# A nanobody against a dinoflagellate protein-tyrosine-phosphatase

How can a protein grip a surface where oily side chains lie beside charges of both signs? That was the problem posed by a largely helical site on a protein-tyrosine-phosphatase from Dinophyceae. Covering nonpolar groups releases water, but a covered charge usually needs a partner to replace the water it loses.

The target sequence was: MLSWCKRACFEDDGVHYLRVPVRDEQGADLLTHLGDAVDFIDSALAAGGVVLVHCKHGQSRSASVVAAWLMKANGWNPQQSLAHLKHCRPRVSPNCGFLRQLELFYESLS

The starting binder, a 120-residue nanobody, was: EVQLVESGGGLVQPGGSLRLSCTTSTSLSSIKLVGWYRQAPGKQRELVASISSRGRLFYADSMKGRFTISRDNARNTVFLEMNNLTTEDTAVYYCNAIVRKRRYSFYEYWGQGTQVTVSS

All structures and binding outcomes here were computational estimates, and none was measured. Positions were numbered sequentially along each chain, without an antibody numbering scheme.

At the start, binder framework residues Y37 and L47 met target R100. Among the binding loops, CDR1 and CDR2 approached target R100, E103, L104 and E107, while CDR3 reached target L31, F105 and S108. Each trial was compared with the best design so far, the parent sequence.

## Trial 1: N to Q at position 96, Y to W at 104, F to H at 106

These CDR3 mutations were predicted to weaken binding, and no reliable pose emerged. Binder N96 had lacked a steady contact, but Y104 had rested on target G35 and F105, and F106 on target L31, L104 and S108. A bulkier tryptophan or a more polar histidine may have suited that patch poorly. The parent stayed.

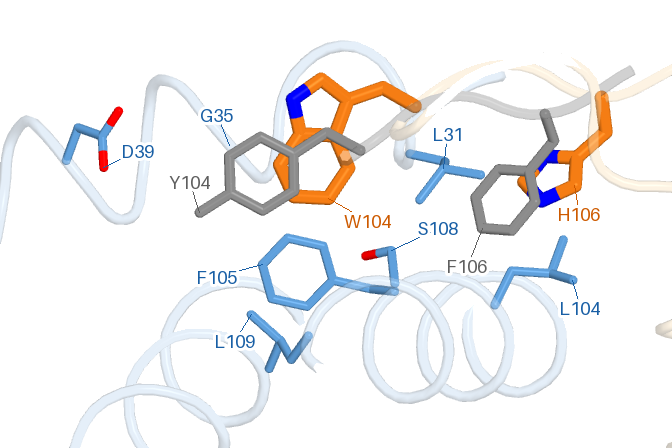
Y to W at 104 and F to H at 106 near target L31, L104 and F105, with old side chains gray, new ones orange and target residues blue. Throughout, dashed lines are the polar contacts of just the one model drawn; the description keeps to bonds found in a majority of the models.

## Trial 2: K to N at position 32, R to Q at 56, F to L at 58

This CDR1 and CDR2 variant underperformed in silico and was dropped, with its placement uncertain. Binder K32 had formed a salt bridge with target E107, R56 had touched target Q79 and E103, and F58 had covered target L99, R100 and E103. Removing two positive charges near glutamates was one plausible cost.

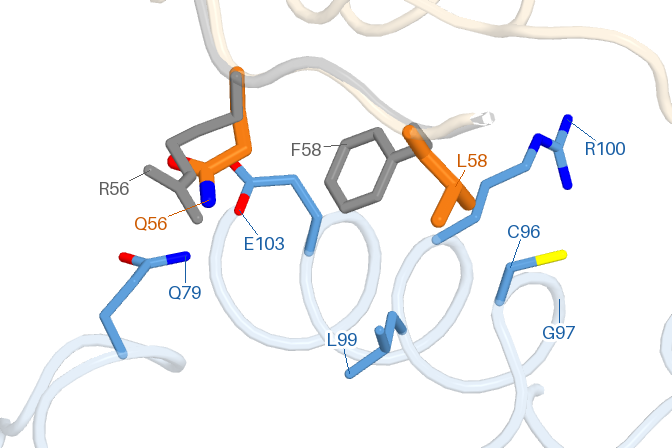
F to L at 58 and R to Q at 56, laid onto the parent pose near target Q79, L99, R100 and E103.

## Trial 3: I to P at position 98, Y to F at 104, F to Y at 106

These CDR3 mutations were predicted to stabilize the complex greatly, and all were carried forward. Binder P98 touched target L104, as isoleucine had. Binder F104 kept target G35 and F105 and added S108 and L109. Binder Y106 still lay on target L31 and L104, but now hydrogen-bonded to the L104 backbone and to S108.

Elsewhere, binder E108 gained a salt bridge with target R100, and binder R56 replaced R54 in pairing with target E103. The hydroxyl seemed better placed at 106, although no single mutation could take the credit.

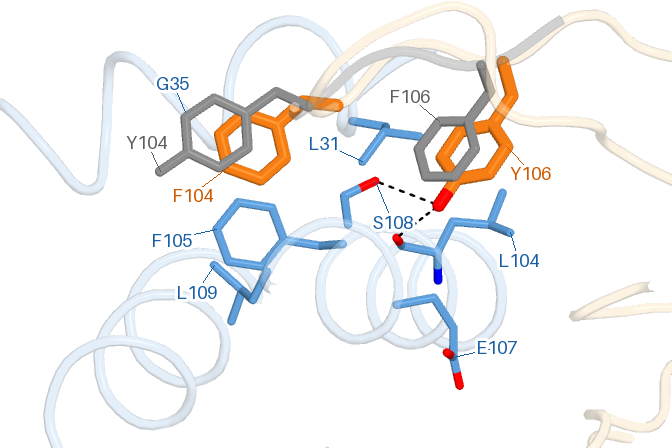
Y to F at 104 and F to Y at 106 near target L31, L104, F105 and S108.

## Trial 4: F to Y at position 58

This CDR2 mutation was expected to enhance affinity, and it entered the parent sequence. The ring kept its contacts with target L99 and E103, reached Q79, and gained a hydrogen bond to E103. Giving that carboxylate a donor probably helped, even as binder R54 lost its salt bridge with target E107.

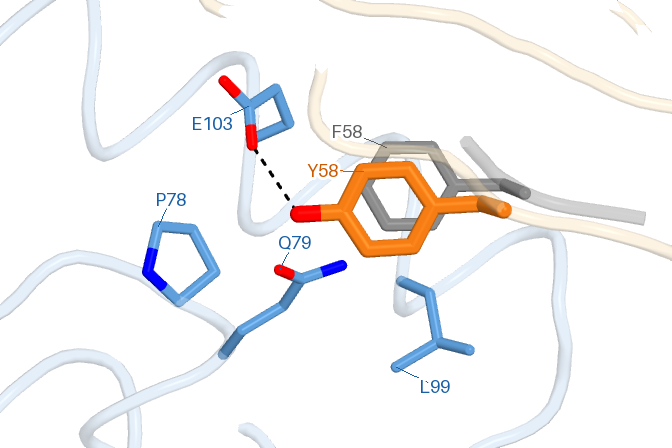
F to Y at 58 near target Q79, L99 and E103.

## Trial 5: L to F at position 33, Y to F at 59, R to S at 100

The combination was computed to be strongly unfavorable and was discarded. In CDR1, binder F33 added target R100 to leucine's contacts with E103 and L104. CDR2 position 59 only grazed target C96 either way. In CDR3, binder R100 had lain against target S108 and hydrogen-bonded to its backbone, whereas serine made no lasting contact. That loss was the likeliest cause, though it was not isolated.

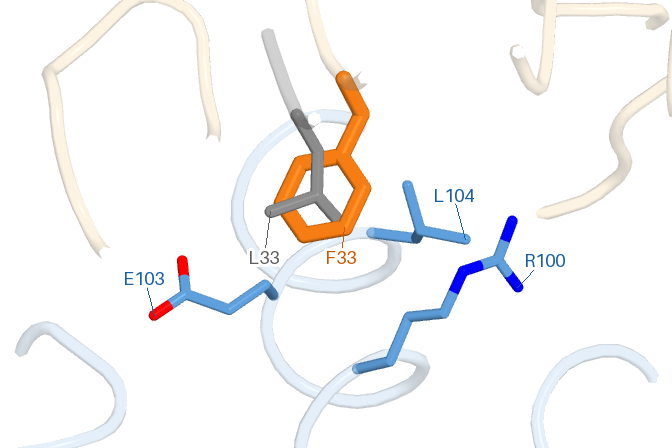
L to F at 33 near target R100, E103 and L104.

## Trial 6: Y to I at position 58, R to H at 103, F to L at 104

This variant outperformed its parent in silico and replaced it. Binder I58 gave up tyrosine's hydrogen bond to target E103 and settled against target C96, L99 and R100. In CDR3, position 103 remained peripheral, while binder L104 touched target L31 and F105, releasing G35, S108 and L109. Binder Y106 also lost its bond to target S108. A better nonpolar fit may have outweighed the lost bonds.

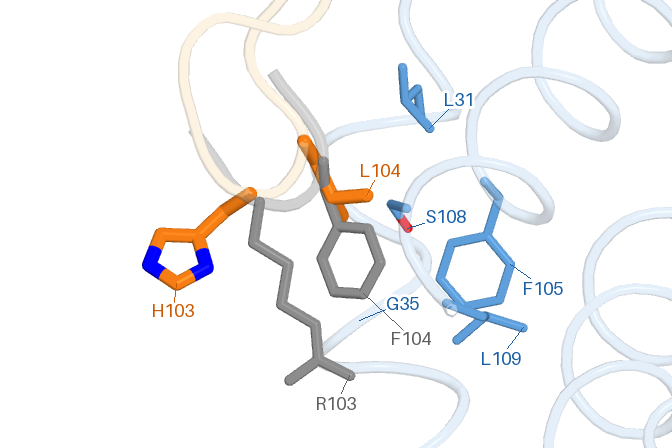
F to L at 104 and R to H at 103 near target L31, F105 and S108.

## Trial 7: I to V at position 58, N to Q at 96, R to Y at 100

Predicted binding weakened sharply, no dependable pose was found, and the parent stood. By this stage binder N96 hydrogen-bonded to target R100, and the longer glutamine may have misplaced that amide. Valine offered less surface to target C96 and L99, while tyrosine removed the binder arginine that had held target S108.

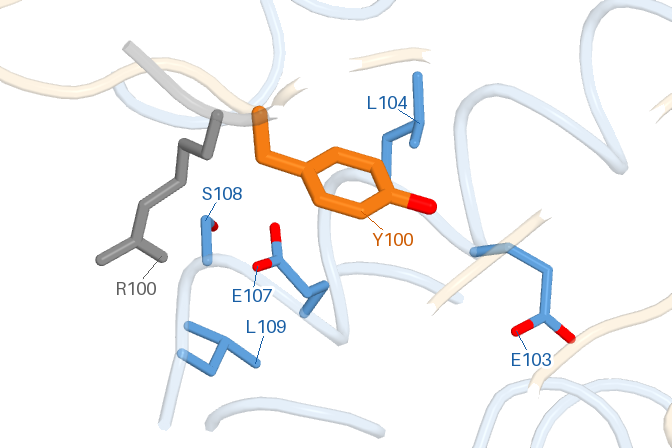
R to Y at 100, laid onto the parent pose near target E107 and S108.

## Trial 8: Y to F at position 59, P to T at 98, E to M at 108

These mutations were predicted to destabilize the complex severely and were not kept. No convincing pose remained. Binder Y59 had been marginal, but P98 had pressed against target R100 and L104, and binder E108 had paired with that same arginine. Methionine could not supply the countercharge, and threonine may have loosened CDR3.

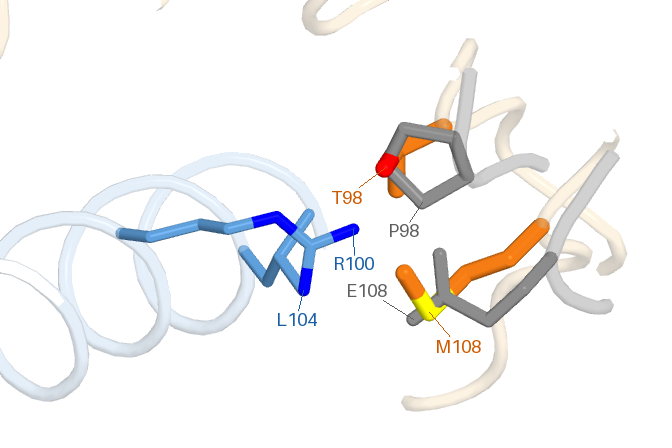
P to T at 98 and E to M at 108, laid onto the parent pose near target R100 and L104.

## Trial 9: N to K at position 96

This single mutation was expected to reduce affinity greatly, so asparagine stayed. The variant had no trustworthy pose. Asparagine could accept a hydrogen bond from target R100, whereas lysine could not and would probably have repelled it.

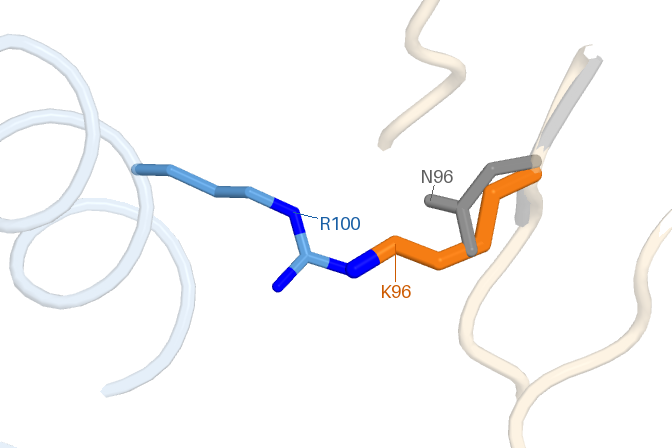
N to K at 96, laid onto the parent pose beside target R100.

## Trial 10: N to H at position 96

Histidine also underperformed badly in silico, gave no reliable pose and was rejected. It can be neutral and accept hydrogen bonds, so charge alone seemed an incomplete explanation. The space beside target R100 apparently called for asparagine's compact shape.

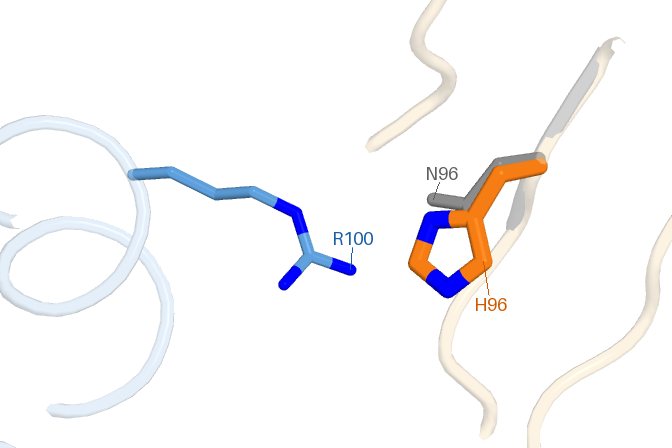
N to H at 96, laid onto the parent pose beside target R100.

## Trial 11: Y to S at position 106

Serine was computed to be highly unfavorable, and tyrosine was retained. Binder Y106 had covered target L31, L104 and E107, hydrogen-bonding to E107 and the L104 backbone. Serine held no steady contact, the pose shifted, and binder P98, R100 and L104 each lost packing. The ring evidently provided both surface and reach for the hydroxyl.

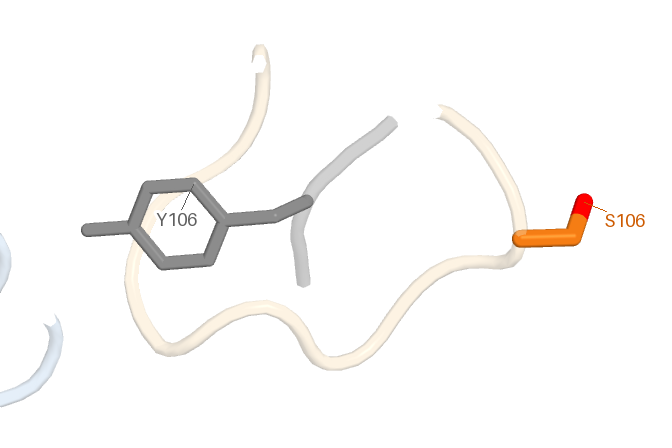
Y to S at 106, with the old binder laid onto the new pose and no target residue near enough to draw.

## Trial 12: E to R at position 108

Reversing this CDR3 charge was predicted to weaken binding, and the parent stayed. The salt bridge with target R100 disappeared, and in a different pose binder R108 only brushed target D36. Repulsion between the arginines may have disfavored the original arrangement.

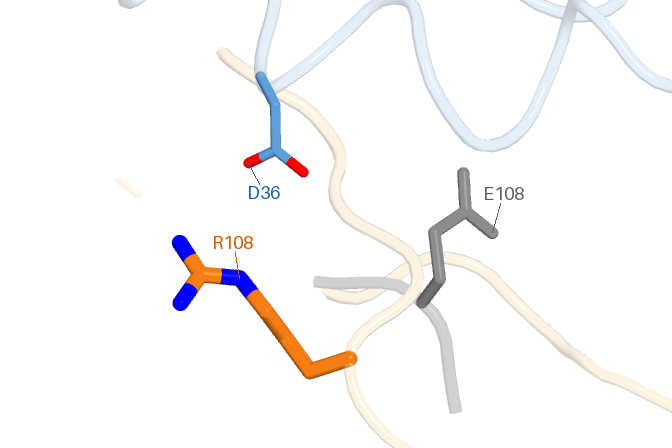
E to R at 108 near target D36, with the old binder laid onto the new pose.

## Trial 13: I to Q at position 58, N to Y at 96, P to Q at 98

Expected affinity fell steeply, and the variant, lacking a credible pose, was set aside. All three original residues had touched target R100. Two nonpolar side chains became polar and a small amide became a large ring, which plausibly disrupted the arginine's surroundings.

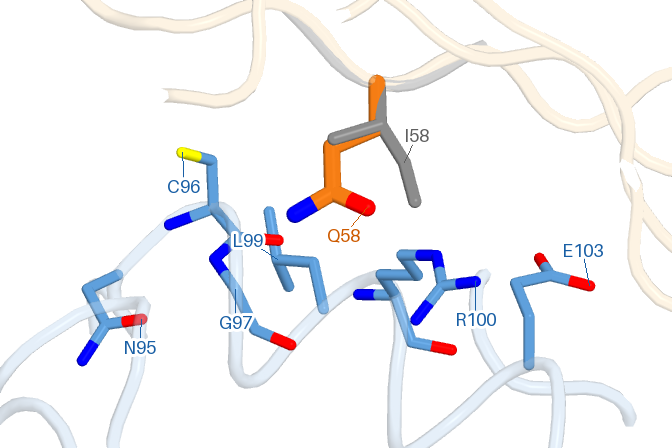
I to Q at 58, laid onto the parent pose near target C96, L99 and R100.

## Trial 14: R to K at position 56, I to M at 58, Y to Q at 106

This set was predicted to destabilize the complex greatly and was dropped, its pose unresolved. Binder R56 had lain along target N77 and P78 and formed a salt bridge with E103. Lysine kept the charge without the flat guanidinium, and methionine was more flexible than isoleucine. Losing the ring at 106, as in trial 11, may have been enough by itself.

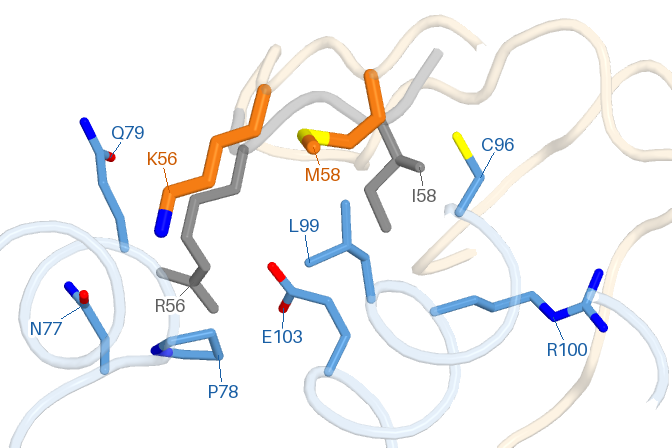
R to K at 56 and I to M at 58 near target N77, P78, L99 and E103.

## Trial 15: I to T at position 58

Threonine underperformed by a wide margin in silico, so isoleucine remained. It still touched target C96 and L99 but no longer packed against target R100, and binder R100 lost its packing on target S108. Although branched like isoleucine, threonine probably offered too little nonpolar surface.

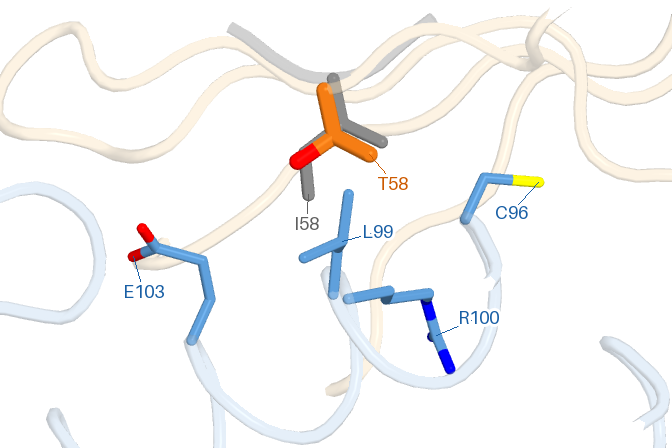
I to T at 58 near target C96, L99 and R100.

## Trial 16: L to I at position 33, R to Y at 100, E to R at 108

These mutations were computed to be very unfavorable, yielded no dependable pose and were rejected. Binder L33 had rested on target R100 and L104, where different branching may have fitted poorly. The other changes removed the arginine bonded to target S108 and repeated the charge reversal of trial 12.

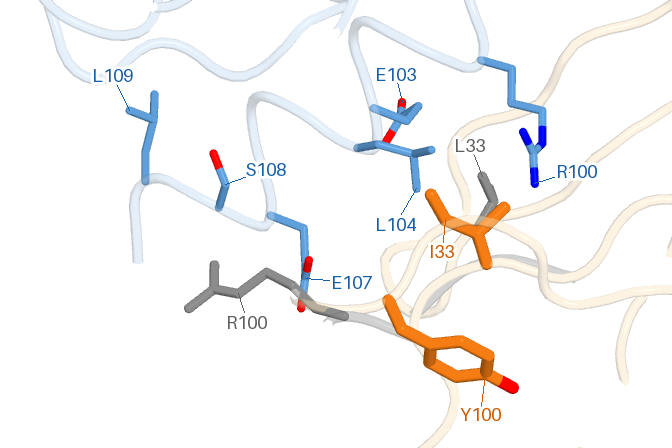
R to Y at 100 and L to I at 33, laid onto the parent pose near target R100, L104 and S108.

## What the target asked of a binder

The best design came from trial 6 and far outperformed the start in silico, with a confidently predicted interface. It carried I58, P98, H103, L104 and Y106.

Its sequence was: EVQLVESGGGLVQPGGSLRLSCTTSTSLSSIKLVGWYRQAPGKQRELVASISSRGRLIYADSMKGRFTISRDNARNTVFLEMNNLTTEDTAVYYCNAPVRKRHLSYYEYWGQGTQVTVSS

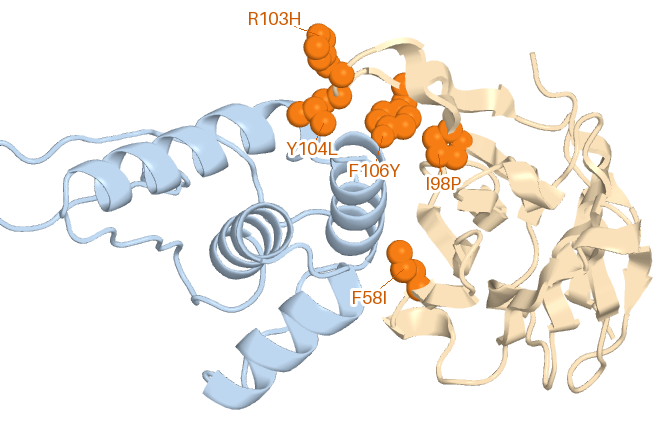
The final complex, with the target pale blue, the binder pale orange and side chains that differ from the start as orange spheres.

The predictions favored surrounding target R100 with an acid at binder position 108, hydrogen-bond partners at Y37 and N96, and nonpolar packing from L33, L47, I58 and P98. At 58, tyrosine also served, by bonding to target E103.

They also favored binder Y106 across target L31, L104 and E107, with a nonpolar residue at binder 104 against target F105. Binder arginines at 56 and 100 engaged target E103 and the S108 backbone, respectively, although neither was tested alone.

The clearest things to avoid, by these predictions, were lysine or histidine at binder 96, a positive charge at 108, and small polar replacements for the packing side chains at 58 and 106.